# Mutating a nanobody against a Priestia minor capsid protein

The surface that this nanobody covers on its target, a minor capsid protein from Priestia, combines helix, loop and strand. Lysines and acidic side chains lie among small polar residues and a few hydrophobic ones.

Target sequence: MSIQDFIKFLKSFVSTPLYPNAFPATAPKQSIMVEVGQGLGSRGSISDVTLTLTVRAEQMGKAESISKDVINKLDGLTDEPIGESGQIVLIKSQQLVPSYLGKSDSDNHYYMNNFRVLVND

Starting nanobody: QVQLQESGGGLVQAGGSLRLSCAASGSYSSDNIMTWYRQAPGKQREWVATMNSDSITTYASSVEGRFTLSRDNAKNTVYLQMNSLKPEDTAVYYCNLRDGKVKYWGQGTQVTVSS

Folding the sequences together gives this model.
């Protein structure tokens, strides 16, 4: 299960532009960075991974609003397709509210959300 | 509450085209997700393509470049244009609507691609 499979999956639920592992220079001011990390490991065909979504925007209220919407749309999802033959078994937010990471030197505000994702592949 | 009706399936020669329709009726939010799946005999159901409420589309690698989703909001209908069809595209095609946490399924339409 690649990061591009996660990006494609996330586009079903999130319309803010998504980028793997970094914000490229060409990215819009309102955009989301996607990172996939290891969770608790595999059990049979089920993989446990961490999905981290970092939202940025020029206004703190906008960055927070996008981050809350992401939690609302992803938390508790089950039985969703991912990749060629994979299935999201469960997505669970690791946070009740988005985590504020601060403001960059370029006046962008950042919020981070972590999700535990169980994938059957 | 929500009813989905697929249509447009049939028999076609390899290299040919079909357009599937999924007409939705009933009460559901504008913030919905429409997905096409297919299931061939003896195989597990597989994902084909998805359109979110902002008309962002994604496709399985096996159909990307050949299949195109579109929507007619006036008719509450999503279309799957299938071009360059191959025998391995033979399956029953199902549409699915996700409205929040609730999923609705159509009954399916048969697509058969002869070699």
């Amino acid at each position: 299960m690649s990061i591009q499979d996660f990006i494609k999956f996330l586009k079903s639920f999130v319309s803010t532009p998504l980028y793997p592992n970094a914000f490229p220079a060409t990215a819009p001011k309102q955009s989301i960075m996607v990172e996939v990390g290891q969770g608790l490991g595999s059990r049979g065909s089920i993989s446990d991974v961490t999905l981290t979504l970092t939202v940025r925007a020029e206004q703190m209220g906008k960055a927070e609003s996008i981050s809350k919407d992401v939690i609302n749309k992803l938390d508790g999802l089950t039985d969703e397709p991912i990749g060629e033959s994979g299935q999201i078994v469960l997505i669970k937010s690791q946070q009740l509210v988005p985590s504020y990471l601060g403001k960059s030197d370029s006046d962008n505000h950042y919020y981070m959300n972590n999700f535990r994702v169980l994938v059957n592949d | 509450q929500v009813q989905l009706q697929e249509s447009g399936g049939g028999l076609v020669q390899a290299g040919g085209s079909l357009r599937l329709s999924c007409a939705a009726s009933g009460s559901y939010s504008s913030d919905n997700i429409m997905t096409w799946y297919r299931q061939a005999p003896g195989k597990q159901r597989e994902w084909v393509a998805t359109m979110n409420s902002d008309s962002i589309t994604t496709y399985a690698s096996s159909v990307e470049g050949r299949f195109t989703l579109s929507r007619d909001n006036a008719k509450n209908t999503v279309y799957l244009q299938m071009n360059s069809l191959k025998p391995e595209d033979t399956a029953v095609y199902y549409c699915n609507l996700r409205d929040g946490k609730v999923k609705y399924w159509g009954q399916g339409t048969q697509v058969t691609v002869s070699s």

Every structure and binding outcome described here comes from computational prediction, not from measurement. Nanobody residues are numbered sequentially, without an antibody numbering scheme. Each candidate is made by mutating the current lead, initially the starting nanobody, and is compared with it.

## N52->H and T57->K

In CDR2, N52 hydrogen-bonds to the target's K11 backbone and to S15, and packs against S12. T57 makes no lasting contact. With both mutated, the candidate ranks lower and is set aside.

The pose shifts: H52 keeps the backbone bond and lies against the target's F13, V14 and S15, while the nanobody's Q44 replaces Y37 and W47 on the target's P81. K57 also makes no lasting contact. This pair alone cannot show which mutation is responsible.

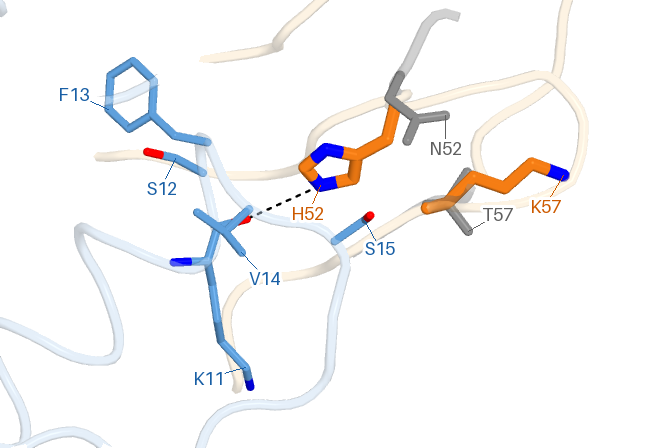
N52->H and T57->K near target K11 to S15, with old side chains in gray, new ones in orange and target residues in blue. These views use one predicted model apiece and draw its polar contacts as dashes; only those that persist from model to model count as bonds in the text.

## D31->S and I33->P

In CDR1, D31 forms a salt bridge with the target's K73, and I33 rests on S12 and F13. The candidate is expected to be a much weaker binder and is dropped.

It cannot be placed on the target with confidence. Serine removes a charge and proline restricts the backbone, so either could be the cause.

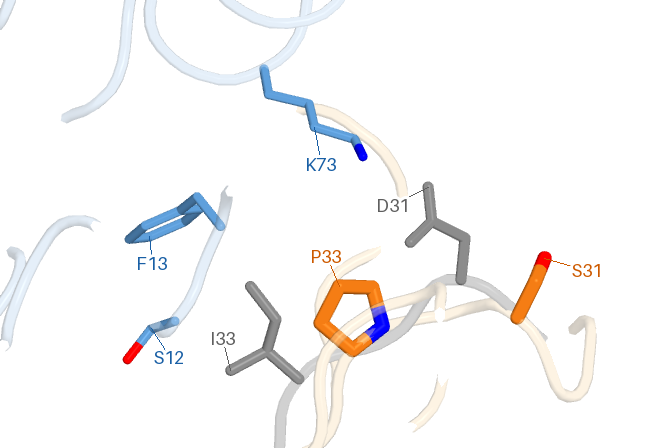
D31->S and I33->P beside target S12, F13 and K73.

## N52->H

Here only N52 changes, the residue that meets the target's K11, S12 and S15. The mutation is computed to be highly favorable, and this candidate becomes the current lead.

H52 retains the bond to the K11 backbone and packs along F13, V14 and S15, suggesting that a flat ring able to hydrogen-bond suits this stretch. The pose shifts again, moving the nanobody's I33 onto the target's K73 and its Q44 onto P81. The comparison also isolates T57->K as the liability in the first candidate, though no contact of K57 explains why.

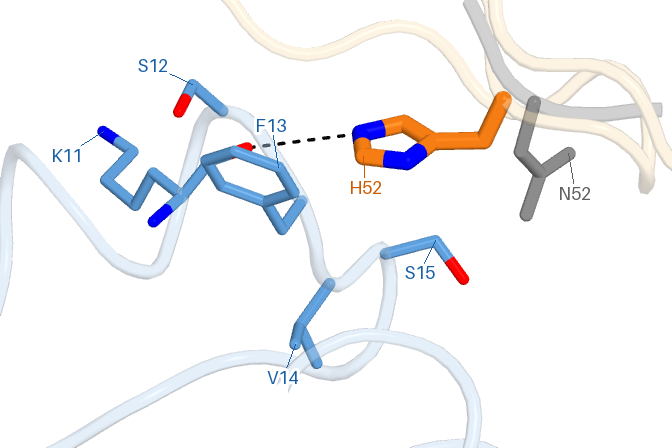
N52->H against target K11 to S15, with the old binder laid onto the new pose.

## I33->P and H52->N

I33 now leans on the target's K73, while H52 holds the K11 backbone and covers F13 to S15. The candidate ranks far lower, leaving the lead unchanged.

No reliable pose emerges. Undoing the beneficial histidine probably costs something, and proline may add to the loss.

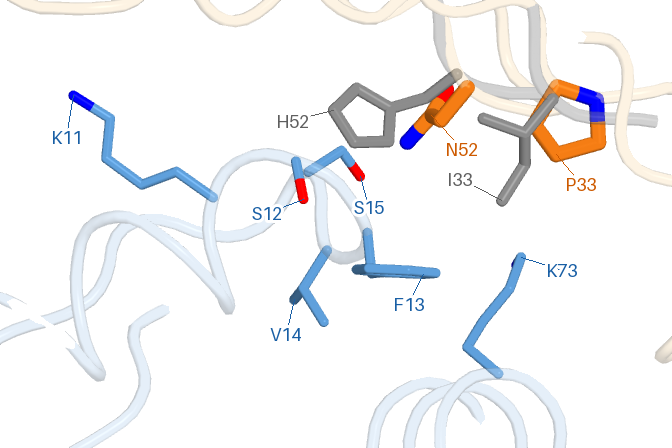
I33->P and H52->N near target K11 to S15 and K73.

## T58->I and Y59->F

In CDR2, T58 hydrogen-bonds to the target's K11 backbone, and Y59 only grazes K11. Together the mutations are computed to be strongly unfavorable, and neither is kept.

The binding geometry becomes uncertain. Each mutation removes a hydroxyl, and the one on T58 may be needed for its hydrogen bond.

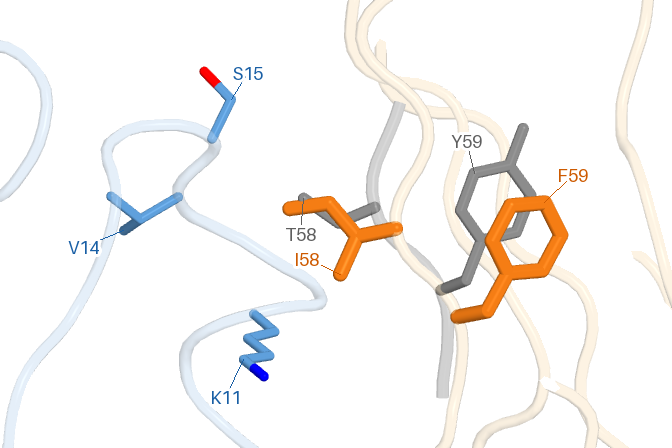
T58->I and Y59->F beside target K11, V14 and S15.

## D54->N and Y59->L

D54, in CDR2, hydrogen-bonds to the target's S15, while Y59 has only its marginal contact with K11. This candidate is expected to be a stronger binder and takes over as the current lead.

N54 preserves the S15 bond, and L59 uses its backbone to bond with K11. The nanobody's K101 also gains a bond to the target's K73 backbone. The smaller leucine may let CDR2 settle closer, but the two mutations are not separated here.

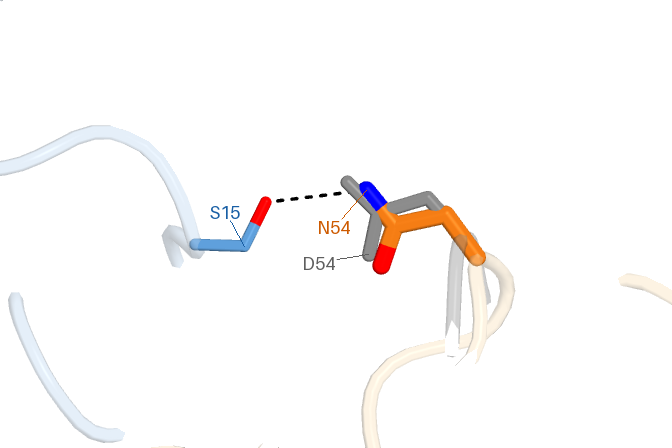
D54->N next to target S15.

## R98->H and K101->S

In CDR3, R98 packs on the target's F13 and forms a salt bridge with E80. K101 bonds to the backbone of N72, K73 and D75. The pair ranks far lower and is discarded.

H98 still meets F13, but has only a hydrogen bond to E80, and S101 scarcely reaches the target's D75 and G76. Contacts gained elsewhere apparently cannot make up for losing two long, positive side chains.

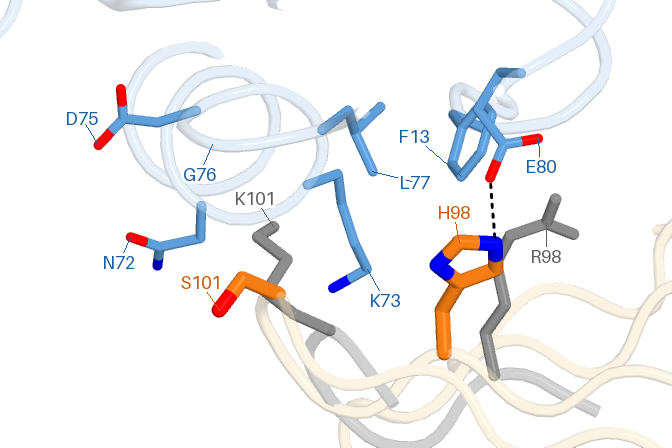
R98->H and K101->S near target F13, N72, K73, D75 and E80.

## T50->Y and I56->V

Within CDR2, T50 packs on the target's S12 and bonds to its backbone, and I56 lies against S15. A much weaker binder is expected, so the lead stands.

The prediction does not settle on a pose. Tyrosine may be too large for the space beside S12, although valine's shorter reach could also contribute.

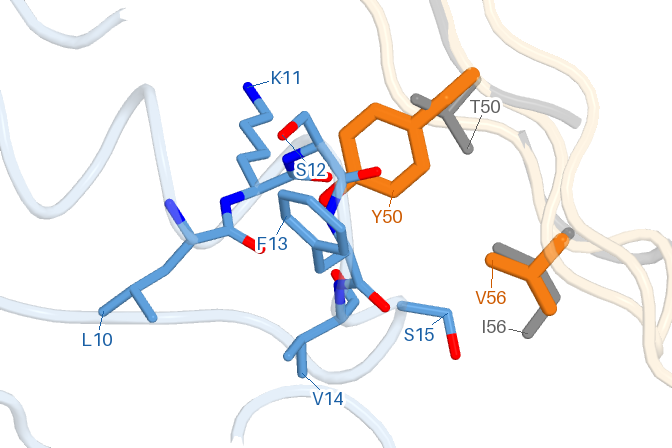
T50->Y and I56->V along target L10 to S15.

## R98->S

R98, which spans the target's F13 and E80, is now mutated alone. The change is computed to be strongly unfavorable and is not retained.

There is no dependable pose to inspect. Serine presumably lacks both the length to cover F13 and the charge to pair with E80.

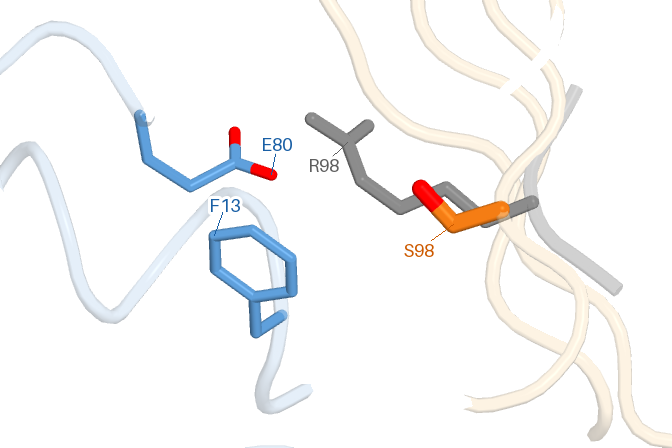
R98->S with target F13 and E80.

## R98->L

The same arginine, with its F13 packing and E80 salt bridge on the target, becomes leucine. This candidate ranks far below the current lead, which keeps R98.

L98 still packs on F13, but the salt bridge is gone, as is the bond from the nanobody's K101 to the target's K73. All three replacements at position 98 give up a firm positive charge, suggesting that hydrophobic contact alone is insufficient.

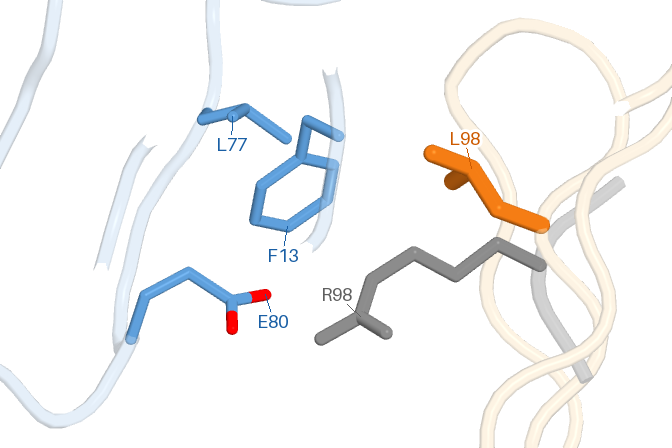
R98->L with target F13, L77 and E80.

## L59->F and K103->R

L59 bonds through its backbone to the target's K11. K103, in CDR3, bonds to the backbone of T78 and D79 and pairs with E80. The candidate is expected to be a far weaker binder and is set aside.

F59 keeps its bond, and R103 keeps T78 and E80 but loses D79. The nanobody's T58 stops packing on K11, and its K101 releases K73. Larger side chains may disturb the fit at either site.

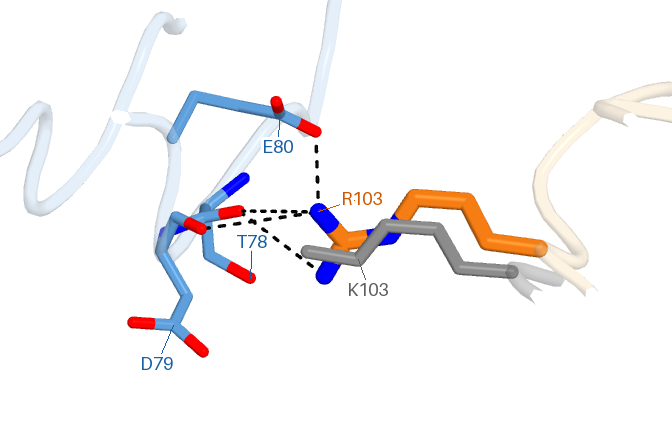
K103->R beside target T78, D79 and E80.

## T50->W and T58->Y

These CDR2 threonines pack on the target's S12 and K11, respectively, and each bonds to its partner's backbone. Replacing both is computed to be very unfavorable, and the threonines stay.

The candidate has no trustworthy placement. Two large rings probably crowd an area where short side chains approach the target's main chain.

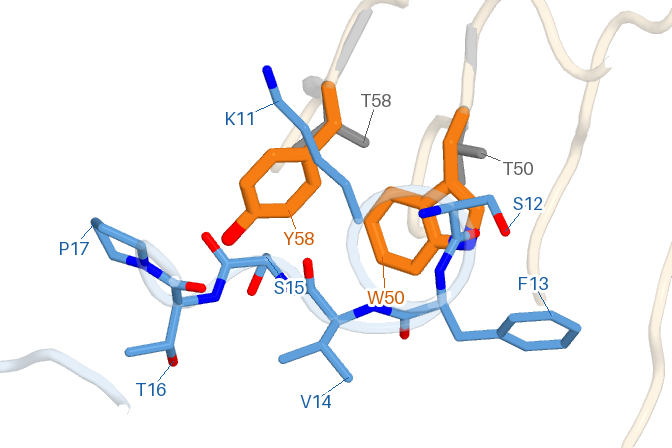
T50->W and T58->Y along target K11 to P17.

## I56->L

I56 packs against the target's S15. With leucine in its place, the candidate ranks about level with the current lead, which is retained.

L56 makes the same contact, so the exact branching of this side chain seems to matter little.

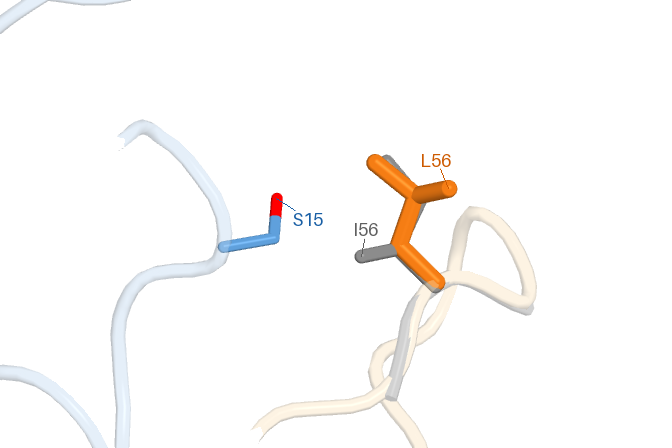
I56->L next to target S15.

## S53->L and N54->L

In CDR2, S53 brushes the target's K73, and N54 hydrogen-bonds to S15. The double mutant ranks much lower and goes no further.

Its position on the target is uncertain. Leucine's side chain cannot hydrogen-bond to S15, and two added hydrophobic groups may suit this polar edge poorly.

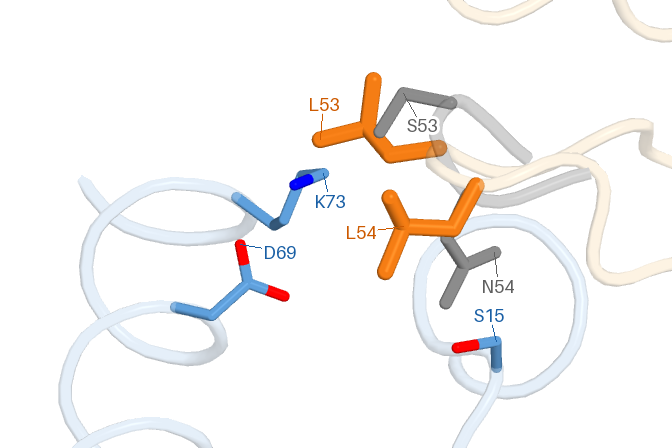
S53->L and N54->L near target S15, D69 and K73.

## I33->R and T58->V

I33 packs on the target's K73, while T58 both packs on K11 and bonds to its backbone. The result is expected to be a much weaker binder, and neither mutation is adopted.

R33 reaches F13 but brings a positive charge close to K73. V58 keeps the packing without the hydrogen bond, and the nanobody's E46 loses its salt bridge with the target's K8. Repulsion and the missing bonds are all plausible causes.

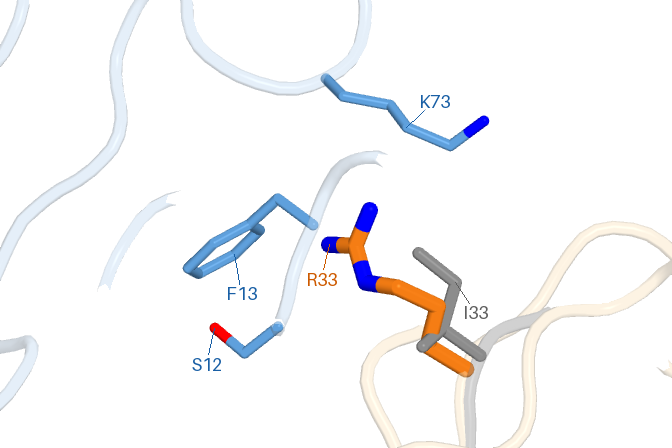
I33->R near target S12, F13 and K73.

## T35->L and N54->D

T35, in CDR1, hardly contacts the target's S12, and N54 bonds to S15. The combination is computed to be favorable and becomes the current lead.

L35 packs on S12, D54 keeps the S15 bond, and the nanobody's I33 moves from the target's K73 to F13. Leucine may fill a gap that threonine leaves. Position 54 has now changed in both directions within improved candidates, which suggests that the accompanying leucines matter more, although neither is tested alone.

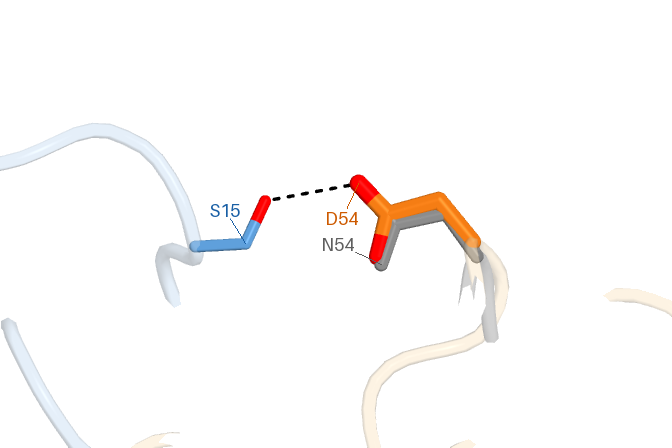
N54->D next to target S15.

## T58->W and K101->R

T58 holds the target's K11 through packing and a backbone bond. K101 bonds to the backbone of N72 and D75 and packs on G76 and L77. The candidate ranks far lower, and the lead is unchanged.

No convincing pose is found. Tryptophan may obstruct the approach to K11, or arginine may fit the lysine's site poorly.

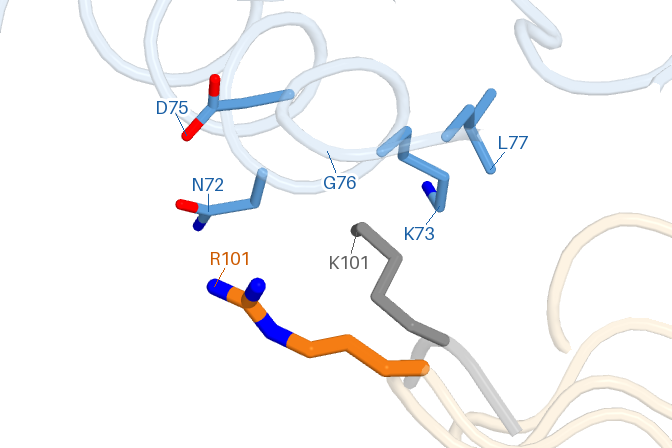
T58->W and K101->R, shown around position 101 with target N72, K73 and D75 to L77.

## The resulting design

The best design overall carries T35->L, N52->H and Y59->L, with position 54 back at its original aspartate. It is expected to be a much stronger binder than the starting nanobody, and its interface is predicted with confidence.

Final nanobody: QVQLQESGGGLVQAGGSLRLSCAASGSYSSDNIMLWYRQAPGKQREWVATMHSDSITTLASSVEGRFTLSRDNAKNTVYLQMNSLKPEDTAVYYCNLRDGKVKYWGQGTQVTVSS

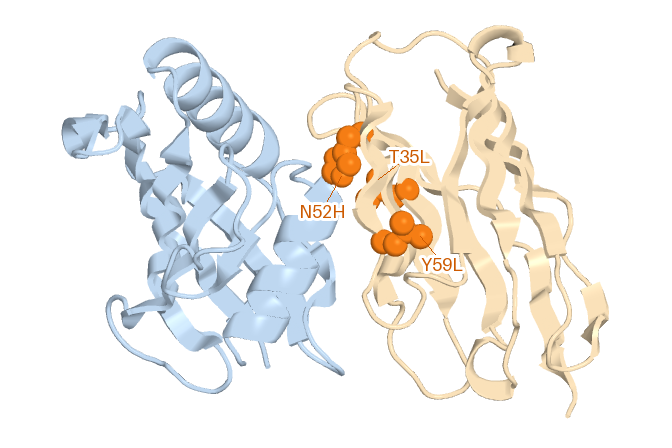
The final complex, with the target in pale blue, the binder in pale orange and side chains that differ from the start as orange spheres.

## What the target wants from a binder

Along the target's K11 to S15, the predictions favor close packing combined with hydrogen bonds. The clearest gain is histidine at nanobody position 52. Leucines at 35 and 59 help jointly, and small hydroxyl-bearing residues appear to suit 50 and 58. Position 54 accepts aspartate or asparagine, and 56 accepts isoleucine or leucine.

From the target's N72 to E80, the predictions favor long, positive side chains. The nanobody's R98 has the firmest support, covering F13 while pairing with E80, and its K101 and K103 engage the target's backbone. In the framework, E46 and E64 pair with the target's K8 and K11, W47 packs on the same helix, and Q44 meets P81, though none of these is tested by mutation.

The predictions argue most directly against removing the charge at nanobody position 98 or placing lysine at 57. With less certainty, because the mutations come in pairs, they also disfavor proline or arginine at 33, large rings at 50 or 58, loss of the hydroxyl at 58, leucines at 53 and 54, and replacement of either CDR3 lysine.